Q: The target is the pesticidal crystal protein Cry22Aa Ig-like domain-containing protein from Bacillota.

Target sequence: MELSEREQEILKLYRADKKRKRKKRITLIMLLLLLSIGGYGVYRYVQSMPTAPKEKIEEKPTDTVKPNITLTTEKIEIFKGEDIAYEKYIKEAMDDKDGDLSEKVNFNKIDANEVGEYEVHYRVKDKAGNESSATLKVVVKEKEKPKEKPKEEVVEQPVQQVPQQEQQQTLPPQPQPAPPVTKYFMFTDGYTMDNVTSACQNELVASGRAGVCTPIQDASGIYTGMRLDLY

Starting nanobody, numbered sequentially: QVQLQESGGGLVQPGGSLRLSCAASGDISSLYSVGWYRQSPGKQRELVATIYNDGGTDHVYSVKGRFTISRENAKNAWYLQMNSLKPEDTGVYYCHAVDDGGRNSWGQGTQVTVSS

The two are predicted to dock like this:
Amino acid sequence: MELSEREQEILKLYRADKKRKRKKRITLIMLLLLLSIGGYGVYRYVQSMPTAPKEKIEEKPTDTVKPNITLTTEKIEIFKGEDIAYEKYIKEAMDDKDGDLSEKVNFNKIDANEVGEYEVHYRVKDKAGNESSATLKVVVKEKEKPKEKPKEEVVEQPVQQVPQQEQQQTLPPQPQPAPPVTKYFMFTDGYTMDNVTSACQNELVASGRAGVCTPIQDASGIYTGMRLDLY
Amino acid sequence: QVQLQESGGGLVQPGGSLRLSCAASGDISSLYSVGWYRQSPGKQRELVATIYNDGGTDHVYSVKGRFTISRENAKNAWYLQMNSLKPEDTGVYYCHAVDDGGRNSWGQGTQVTVSS
């Protein structure tokens, strides 16, 4: 009992510290890469040379095959407040060189106190650092069916086909005071297949607004241009 | 629950490139993961790429080396750079997030069409 509590506390501190150190290392590496983009000409100059990894480790063609991780199921449904036996859902975690990795699988825990859709990501690395993941979808439901009218259940069941979704996209609470804007980029105006998407995306970026670029087809199914809708 | 909005999409020829972005309604630095899913006609929605809060990434095999996910916490946004596009990449692309309690958030979707 006591060892378990102390052990849990130590594990929490260890995980927090490890997560922080990894995050800091990755952030620093990304920053250094961004800084070297200014020297992008130098980068291309060196690209014709075989570059070793950051460290001069015995650079054989090593294990580059990701481990294989599979789950017993892709989706489960539970009631609010139910516990999940997370490890029960790991069917196999194998690597062609490292063998069974089932005890090295990490996963996030969910807070199942509210109805909704959740994901548990099972992640595993082999000894060479190749990582794979598998996702368990978890739907958290109410225990009891209230006597309220379920007719207007705007079900957030995802994975719906696009045509049916259009009804559900009644304006999420959008504080968009500006009126919507529609703009067209037509081949008859001089745009081409090679540049029409870029033209639309450049205008979208320049607007500073959210929006979407949608291809336009005539009645024969031939593409004629692009439409920009700004929200 | 954070609200997500995709920006981008379009029509490109095979071999072309496209960049998608996702804007979130709140701070994304506390999210467990952010990513992109897609749904091709007649198929189930599938994960395309994800980036975890520890910086780890995963991509579906069919996009490895062609698509790059990135995030910009200061702008509450993440991106999908899609290069060497193939017709089989055609579909509706959704931005996706998992919060620190494991809960999903989805965008409304944006169409990507790769056609000659």

A: All structures and outcomes here are computed predictions, not measurements.

Q: The first step is Gly101→Leu + Gly102→Lys + Arg103→Gln, in CDR3. The glycines form backbone hydrogen bonds with target Asp111 and Glu119, while Arg103 salt-bridges target Glu114 and contacts Val115 and Tyr118. In which direction does this push predicted binding?

A: Sharply downward, so the starting design remains the reference. No reliable pose emerges. Losing the charge pair or crowding the backbone contacts could be responsible.

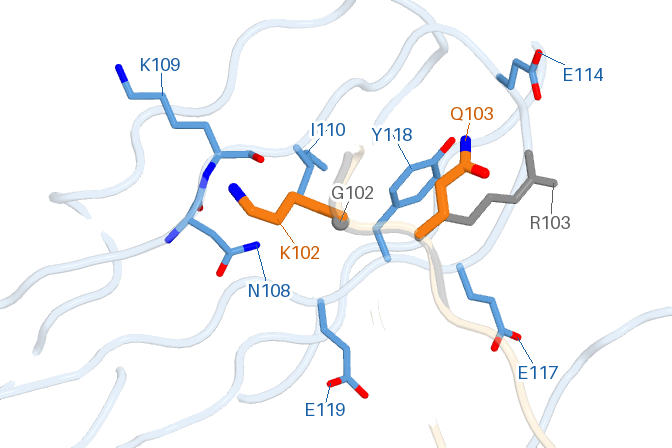
Gly102→Lys + Arg103→Gln overlaid on the reference pose near target Glu114, Tyr118 and Glu119, with old side chains gray, new ones orange and target residues blue. Each close-up shows one of several predicted models, with close polar atoms joined by dashes; the text counts only contacts that most of the models share.

Q: Next is Ser29→Gln + His96→Asn + Gly102→Ile. Ser29 in CDR1 has no steady contact, while His96 and Gly102 in CDR3 both hydrogen-bond to target Glu119. Does this improve binding?

A: No, predicted binding is much worse, and the binder's placement is uncertain. Shorter asparagine may miss Glu119, and branched isoleucine may not fit where the backbones meet.

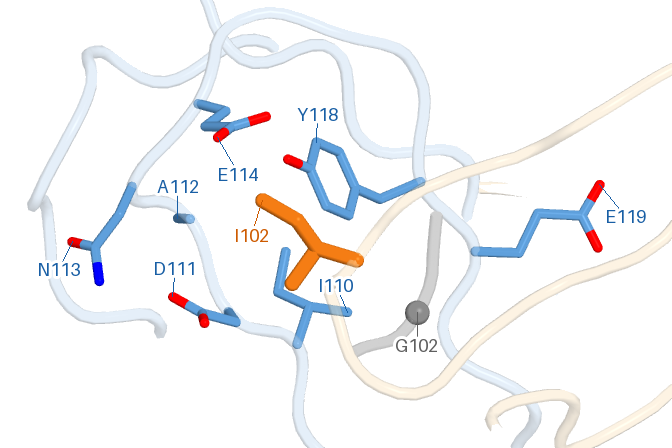
Gly102→Ile overlaid on the reference pose near target Ile110, Tyr118 and Glu119.

Q: Take Tyr32→Phe + Gly56→Gln + His96→Tyr. Tyr32 in CDR1 rests against target Asn108 and His121, Gly56 in CDR2 grazes Arg123, and His96 bonds to Glu119. What's the predicted effect?

A: Negative, and strongly so. Tyrosine might be too bulky at position 96, but without a dependable pose the cause stays open.

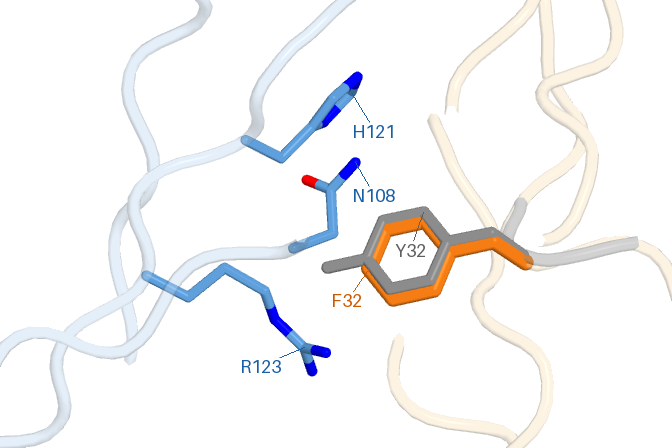
Tyr32→Phe overlaid on the reference pose beside target Asn108, His121 and Arg123.

Q: Ser29→Arg + Asp54→Tyr + Arg103→Val replaces the unengaged serine and two salt-bridging residues: CDR2's Asp54 pairs with target Arg123, and Arg103 with target Glu114. Is predicted binding stronger or weaker?

A: Far weaker, with no convincing docked arrangement. Neither tyrosine nor valine carries a charge, so the loss of both pairs is a plausible reason.

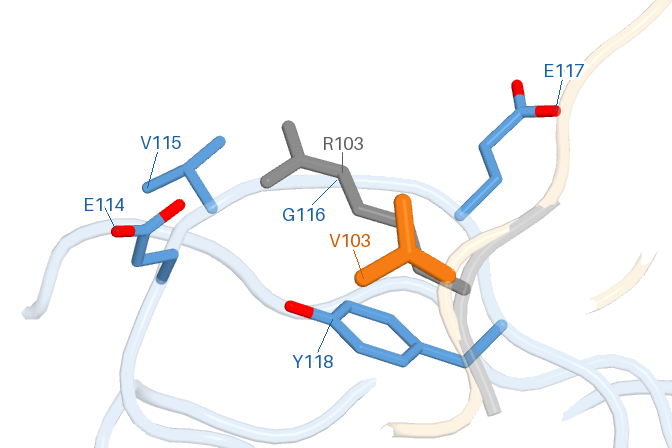
Arg103→Val overlaid on the reference pose near target Glu114, Val115 and Tyr118.

Q: Consider Gly56→Asn + Asp58→Trp + Gly101→Arg. Asp58 in CDR2 salt-bridges target Lys66 and hydrogen-bonds to Ser133. The glycines meet target Arg123 and Asp111. Would this be a gain or a loss?

A: A large predicted loss, and the new contacts can't be assigned. Tryptophan puts a big neutral ring in place of a small acid, which probably suits those polar partners poorly.

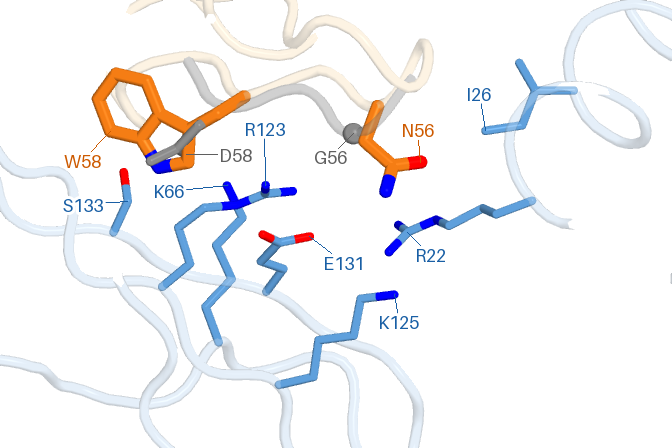
Asp58→Trp + Gly56→Asn overlaid on the reference pose near target Lys66, Arg123 and Ser133.

Q: Now Leu31→Ile + Ser33→Asn + Asn104→Phe. In CDR1, Leu31 has no steady contact and Ser33 brushes target His121. Asn104 in CDR3 lies against target Glu117, Tyr118 and Glu119, with a backbone bond to Glu117. Which way does predicted binding move?

A: Upward, and this becomes the reference. Ile31 stays unengaged, Asn33 hydrogen-bonds to and presses against His121, and Phe104 covers the same three residues without the backbone bond. The pose shifts: binder Tyr32 reaches target Phe107, and binder Tyr52 and Asp58 reach Glu131, while Tyr52 leaves His121 and Arg103 loses its bond to Val115. Asparagine's longer reach and phenylalanine's broad ring may both help.

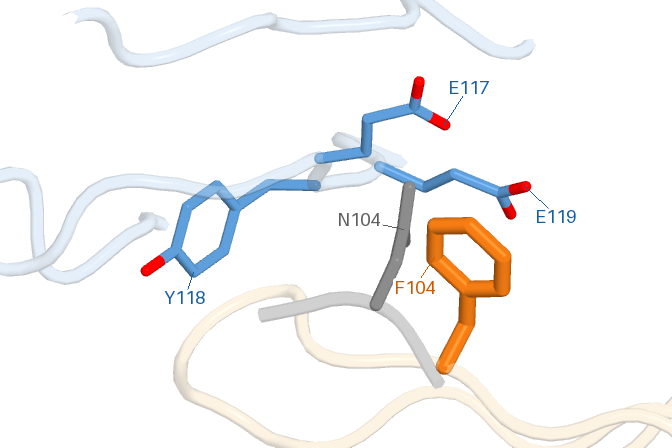
Asn104→Phe beside target Glu117, Tyr118 and Glu119.

Q: From there comes Tyr32→Glu + Asn33→Gln + Asp54→Ile. Tyr32 contacts target Phe107 and Asn108, Asn33 bonds to His121, and Asp54 pairs with Arg123. Does binding improve?

A: No, it's predicted to be far worse, with no trustworthy pose. Removing an aromatic ring and a salt bridge while lengthening a hydrogen-bonding side chain may disturb too much at once.

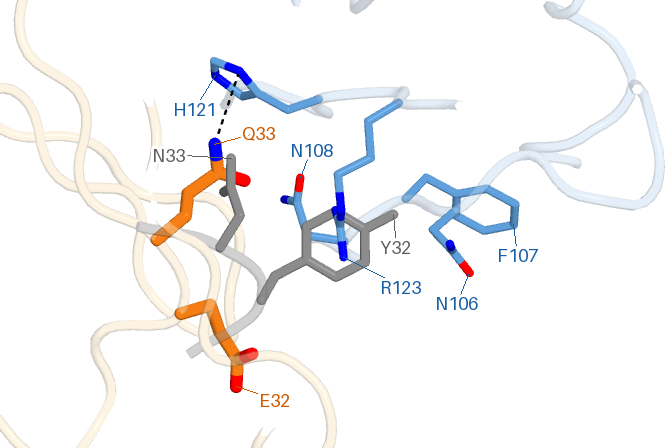
Tyr32→Glu + Asn33→Gln near target Phe107, Asn108 and His121.

Q: What about Tyr52→Leu + Val98→Ala + Phe104→Leu? Tyr52 in CDR2 leans on target Arg123 and Glu131, Val98 in CDR3 on His121, and Phe104 on Glu117 through Glu119. What's the expected effect?

A: Strongly negative, and the binder can't be placed reliably. All three side chains shrink, so lost packing is a reasonable guess.

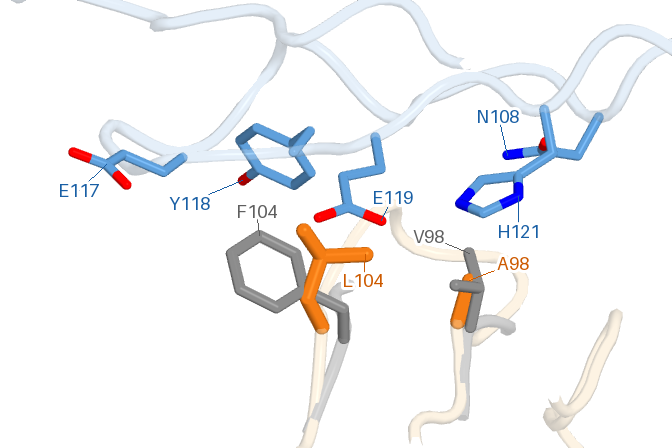
Phe104→Leu + Val98→Ala overlaid on the reference pose near target Tyr118, Glu119 and His121.

Q: In Tyr32→Glu + Gly56→Thr + Thr57→Ser, Tyr32 starts against target Phe107 and Asn108. Both CDR2 residues skim target Glu131, and Gly56 also Arg123. Stronger or weaker?

A: Much weaker in the prediction. Glu32 only grazes Arg123, and Thr56 and Ser57 make marginal contacts. The pose shifts, costing Asn33 its hydrogen bond and Tyr52 and Asp58 their packing against Glu131. Glutamate probably can't replace the ring's flat surface.

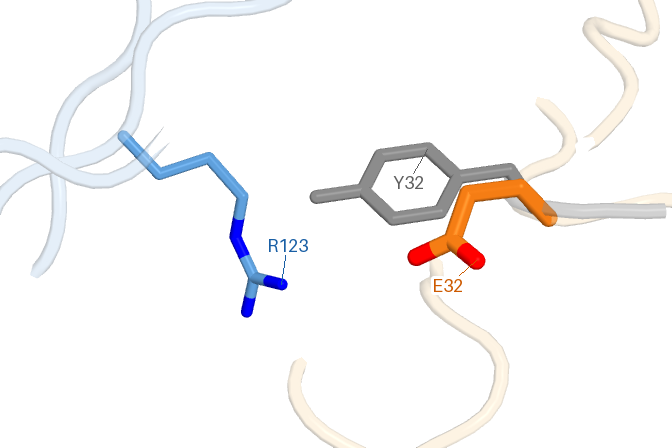
Tyr32→Glu near target Arg123, with the reference binder overlaid on the new pose.

Q: Next is Asp58→Lys + His59→Glu + Gly101→Tyr. Asp58 engages target Lys66 and Glu131 through Ser133, its neighbor His59 bonds to Lys66 through its backbone, and Gly101 bonds to Asp111. Gain or loss?

A: A large predicted loss. Lys58 keeps a bond to Ser133 but puts positive charge beside Lys66. Glu59 has no steady contact, and binder Tyr61 also lets go of Lys66. Tyr101 keeps the backbone bond and adds packing, and new hydrogen bonds reach target Phe107 and Lys109, but repulsion plausibly outweighs these.

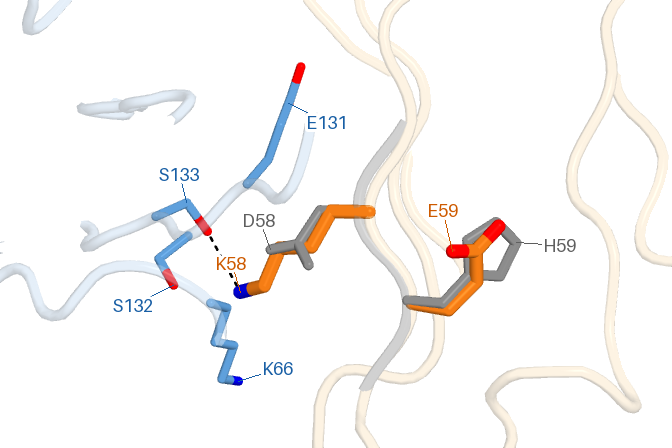
Asp58→Lys + His59→Glu near target Lys66 and Ser133, with the reference binder overlaid on the new pose.

Q: Take Tyr52→Trp + Asp100→Arg + Phe104→Leu. Tyr52 contacts target Arg123 and Glu131, Asp100 in CDR3 brushes Asn108 and Lys109, and Phe104 covers Glu117 through Glu119. Where does this push predicted binding?

A: Steeply downward. Trp52 lies against Arg123 and Ser133, while Arg100 and Leu104 keep the old partners. The pose shifts, separating binder Tyr32 from target Phe107, and binder Asp58 from Glu131 and Ser132. The larger ring may displace its neighbors, and leucine may cover less surface.

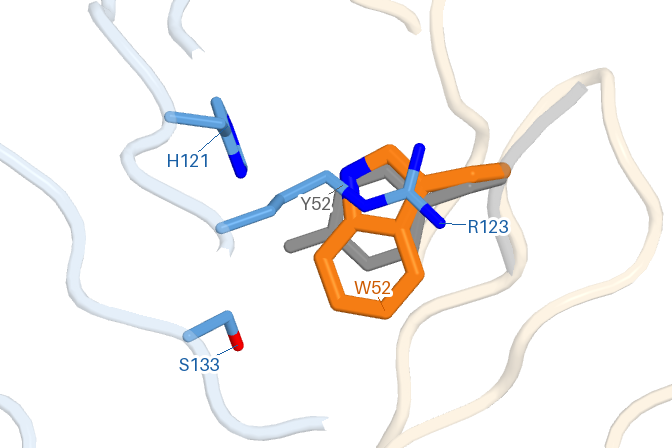
Tyr52→Trp near target His121, Arg123 and Ser133, with the reference binder overlaid on the new pose.

Q: Tyr52→Val + Asp54→Ala + Asp58→Arg lies wholly in CDR2. Tyr52 rests on target Arg123 and Glu131, and the aspartates pair with target Arg123 and Lys66. Does this improve binding?

A: No, computed binding is far worse, and no pose is dependable. Removing both acids and adding a positive charge likely mismatches these basic target residues.

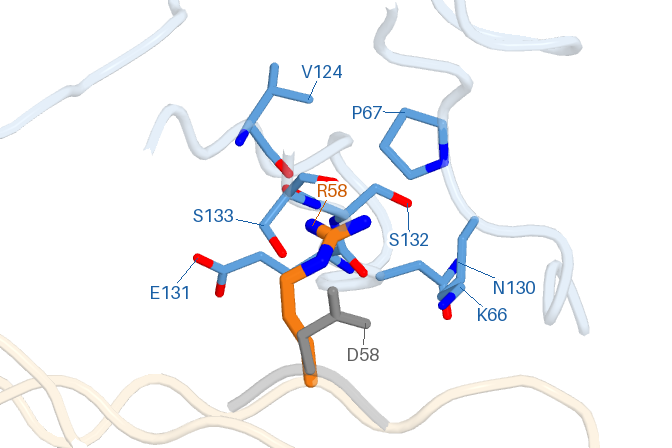
Asp58→Arg overlaid on the reference pose near target Lys66, Glu131 and Ser133.

Q: Consider Asn33→Ser + Tyr52→Thr + Asp100→Glu. Asn33 bonds to target His121, Tyr52 meets Arg123 and Glu131, and Asp100 skims Asn108 and Lys109. The predicted effect?

A: Negative, though milder than the earlier losses. Ser33 hardly reaches His121, Thr52 retains only Arg123, and Glu100 stays peripheral. Binder Val98 gains contact with target Glu119, apparently too little to offset the shorter side chains at 33 and 52.

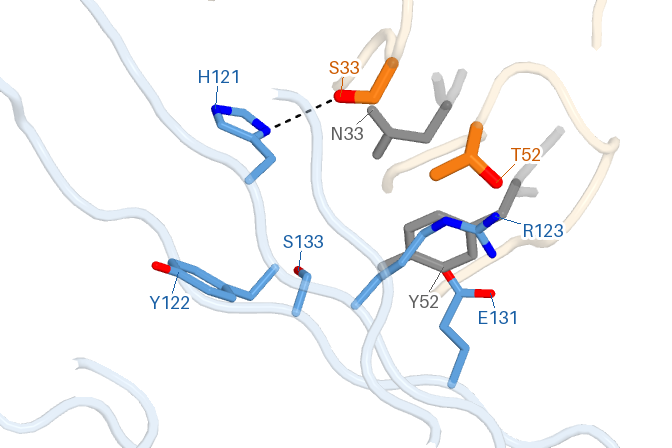
Tyr52→Thr + Asn33→Ser near target His121, Arg123 and Glu131.

Q: Next is Tyr32→Leu + Gly102→His + Phe104→Leu. Tyr32 rests against target Phe107 and Asn108, Gly102 shares a backbone hydrogen bond with target Glu119, and Phe104 covers target Glu117 through Glu119. Is predicted binding stronger or weaker?

A: Far weaker, and the binder finds no reliable position. Two aromatic rings give way to smaller leucines, which may reduce packing, and histidine may crowd the spot where glycine lets the backbones meet. This step can't separate those effects.

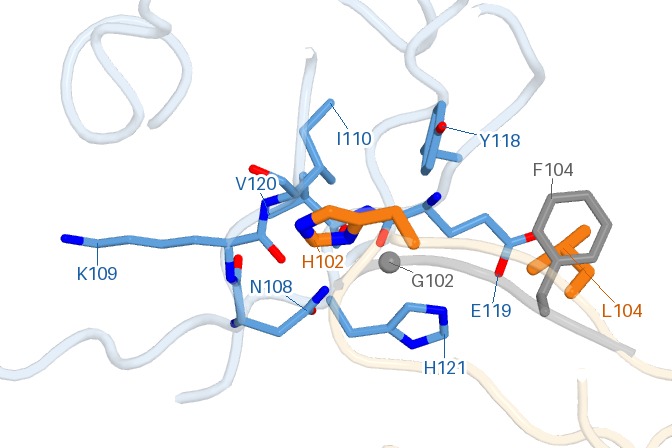
Gly102→His + Phe104→Leu overlaid on the reference pose near target Lys109, Tyr118 and Glu119.

Q: Now Tyr52→Phe + Asp99→Thr + Gly101→Arg. Tyr52 sits against target Arg123 and Glu131, Asp99 in CDR3 grazes Asn108, and Gly101 shares a backbone bond with Asp111. Would this be a gain or a loss?

A: A predicted gain, so these changes are kept. Phe52 lies against Arg123 and Ser133, Thr99 still grazes Asn108, and Arg101 trades the backbone bond for packing against Asp111. Binder Gly102 gains a backbone bond to target Lys109, and Arg103 a hydrogen bond to target Tyr118. Phenylalanine preserves the ring, and a more positive CDR3 may suit the nearby acids. Yet Gly101→Arg also appears in a large loss alongside Asp58→Trp, so it guarantees nothing.

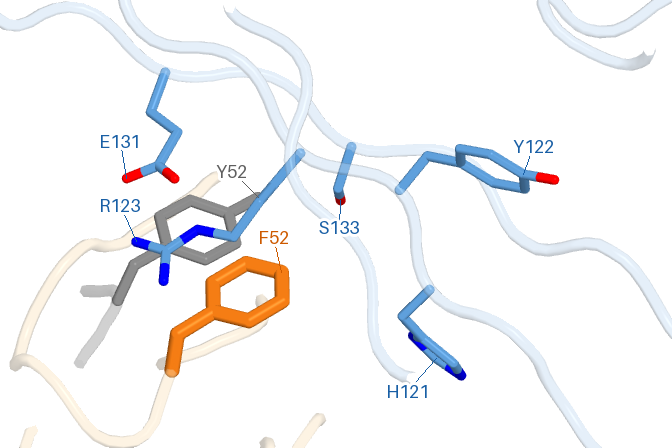
Tyr52→Phe near target Arg123, Glu131 and Ser133.

Q: Which design is best overall?

A: This last one, predicted to bind far better than the start. It carries Leu31→Ile + Ser33→Asn + Tyr52→Phe + Asp99→Thr + Gly101→Arg + Asn104→Phe.

Final sequence: QVQLQESGGGLVQPGGSLRLSCAASGDISSIYNVGWYRQSPGKQRELVATIFNDGGTDHVYSVKGRFTISRENAKNAWYLQMNSLKPEDTGVYYCHAVTDRGRFSWGQGTQVTVSS

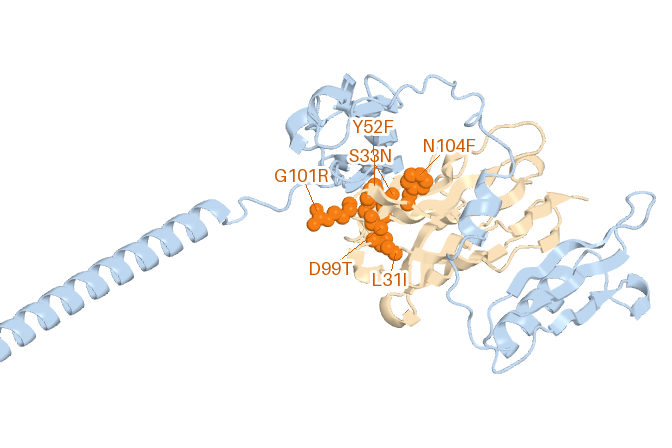
The whole final complex, with the target pale blue, the binder pale orange and side chains that differ from the start as orange spheres.

Q: What does this target want from a binder?

A: Every step bundles changes, so individual roles are inferred. The predictions favor matched charges: binder Asp54 and Asp58 facing target Arg123 and Lys66, and binder Arg103 facing target Glu114. They favor aromatic rings at binder positions 32, 52 and 104, against target Asn108, Arg123 and Tyr118 respectively. They also favor hydrogen bonds from binder Asn33 to target His121 and from binder His96 to target Glu119, with glycine at 102 where the backbones meet.

Positions 31, 99 and 101 tolerate some change. The predictions argue against removing the salt bridges, placing positive charge at 58, adding bulk at 102, replacing the rings with nonaromatic side chains, or enlarging position 52 to tryptophan.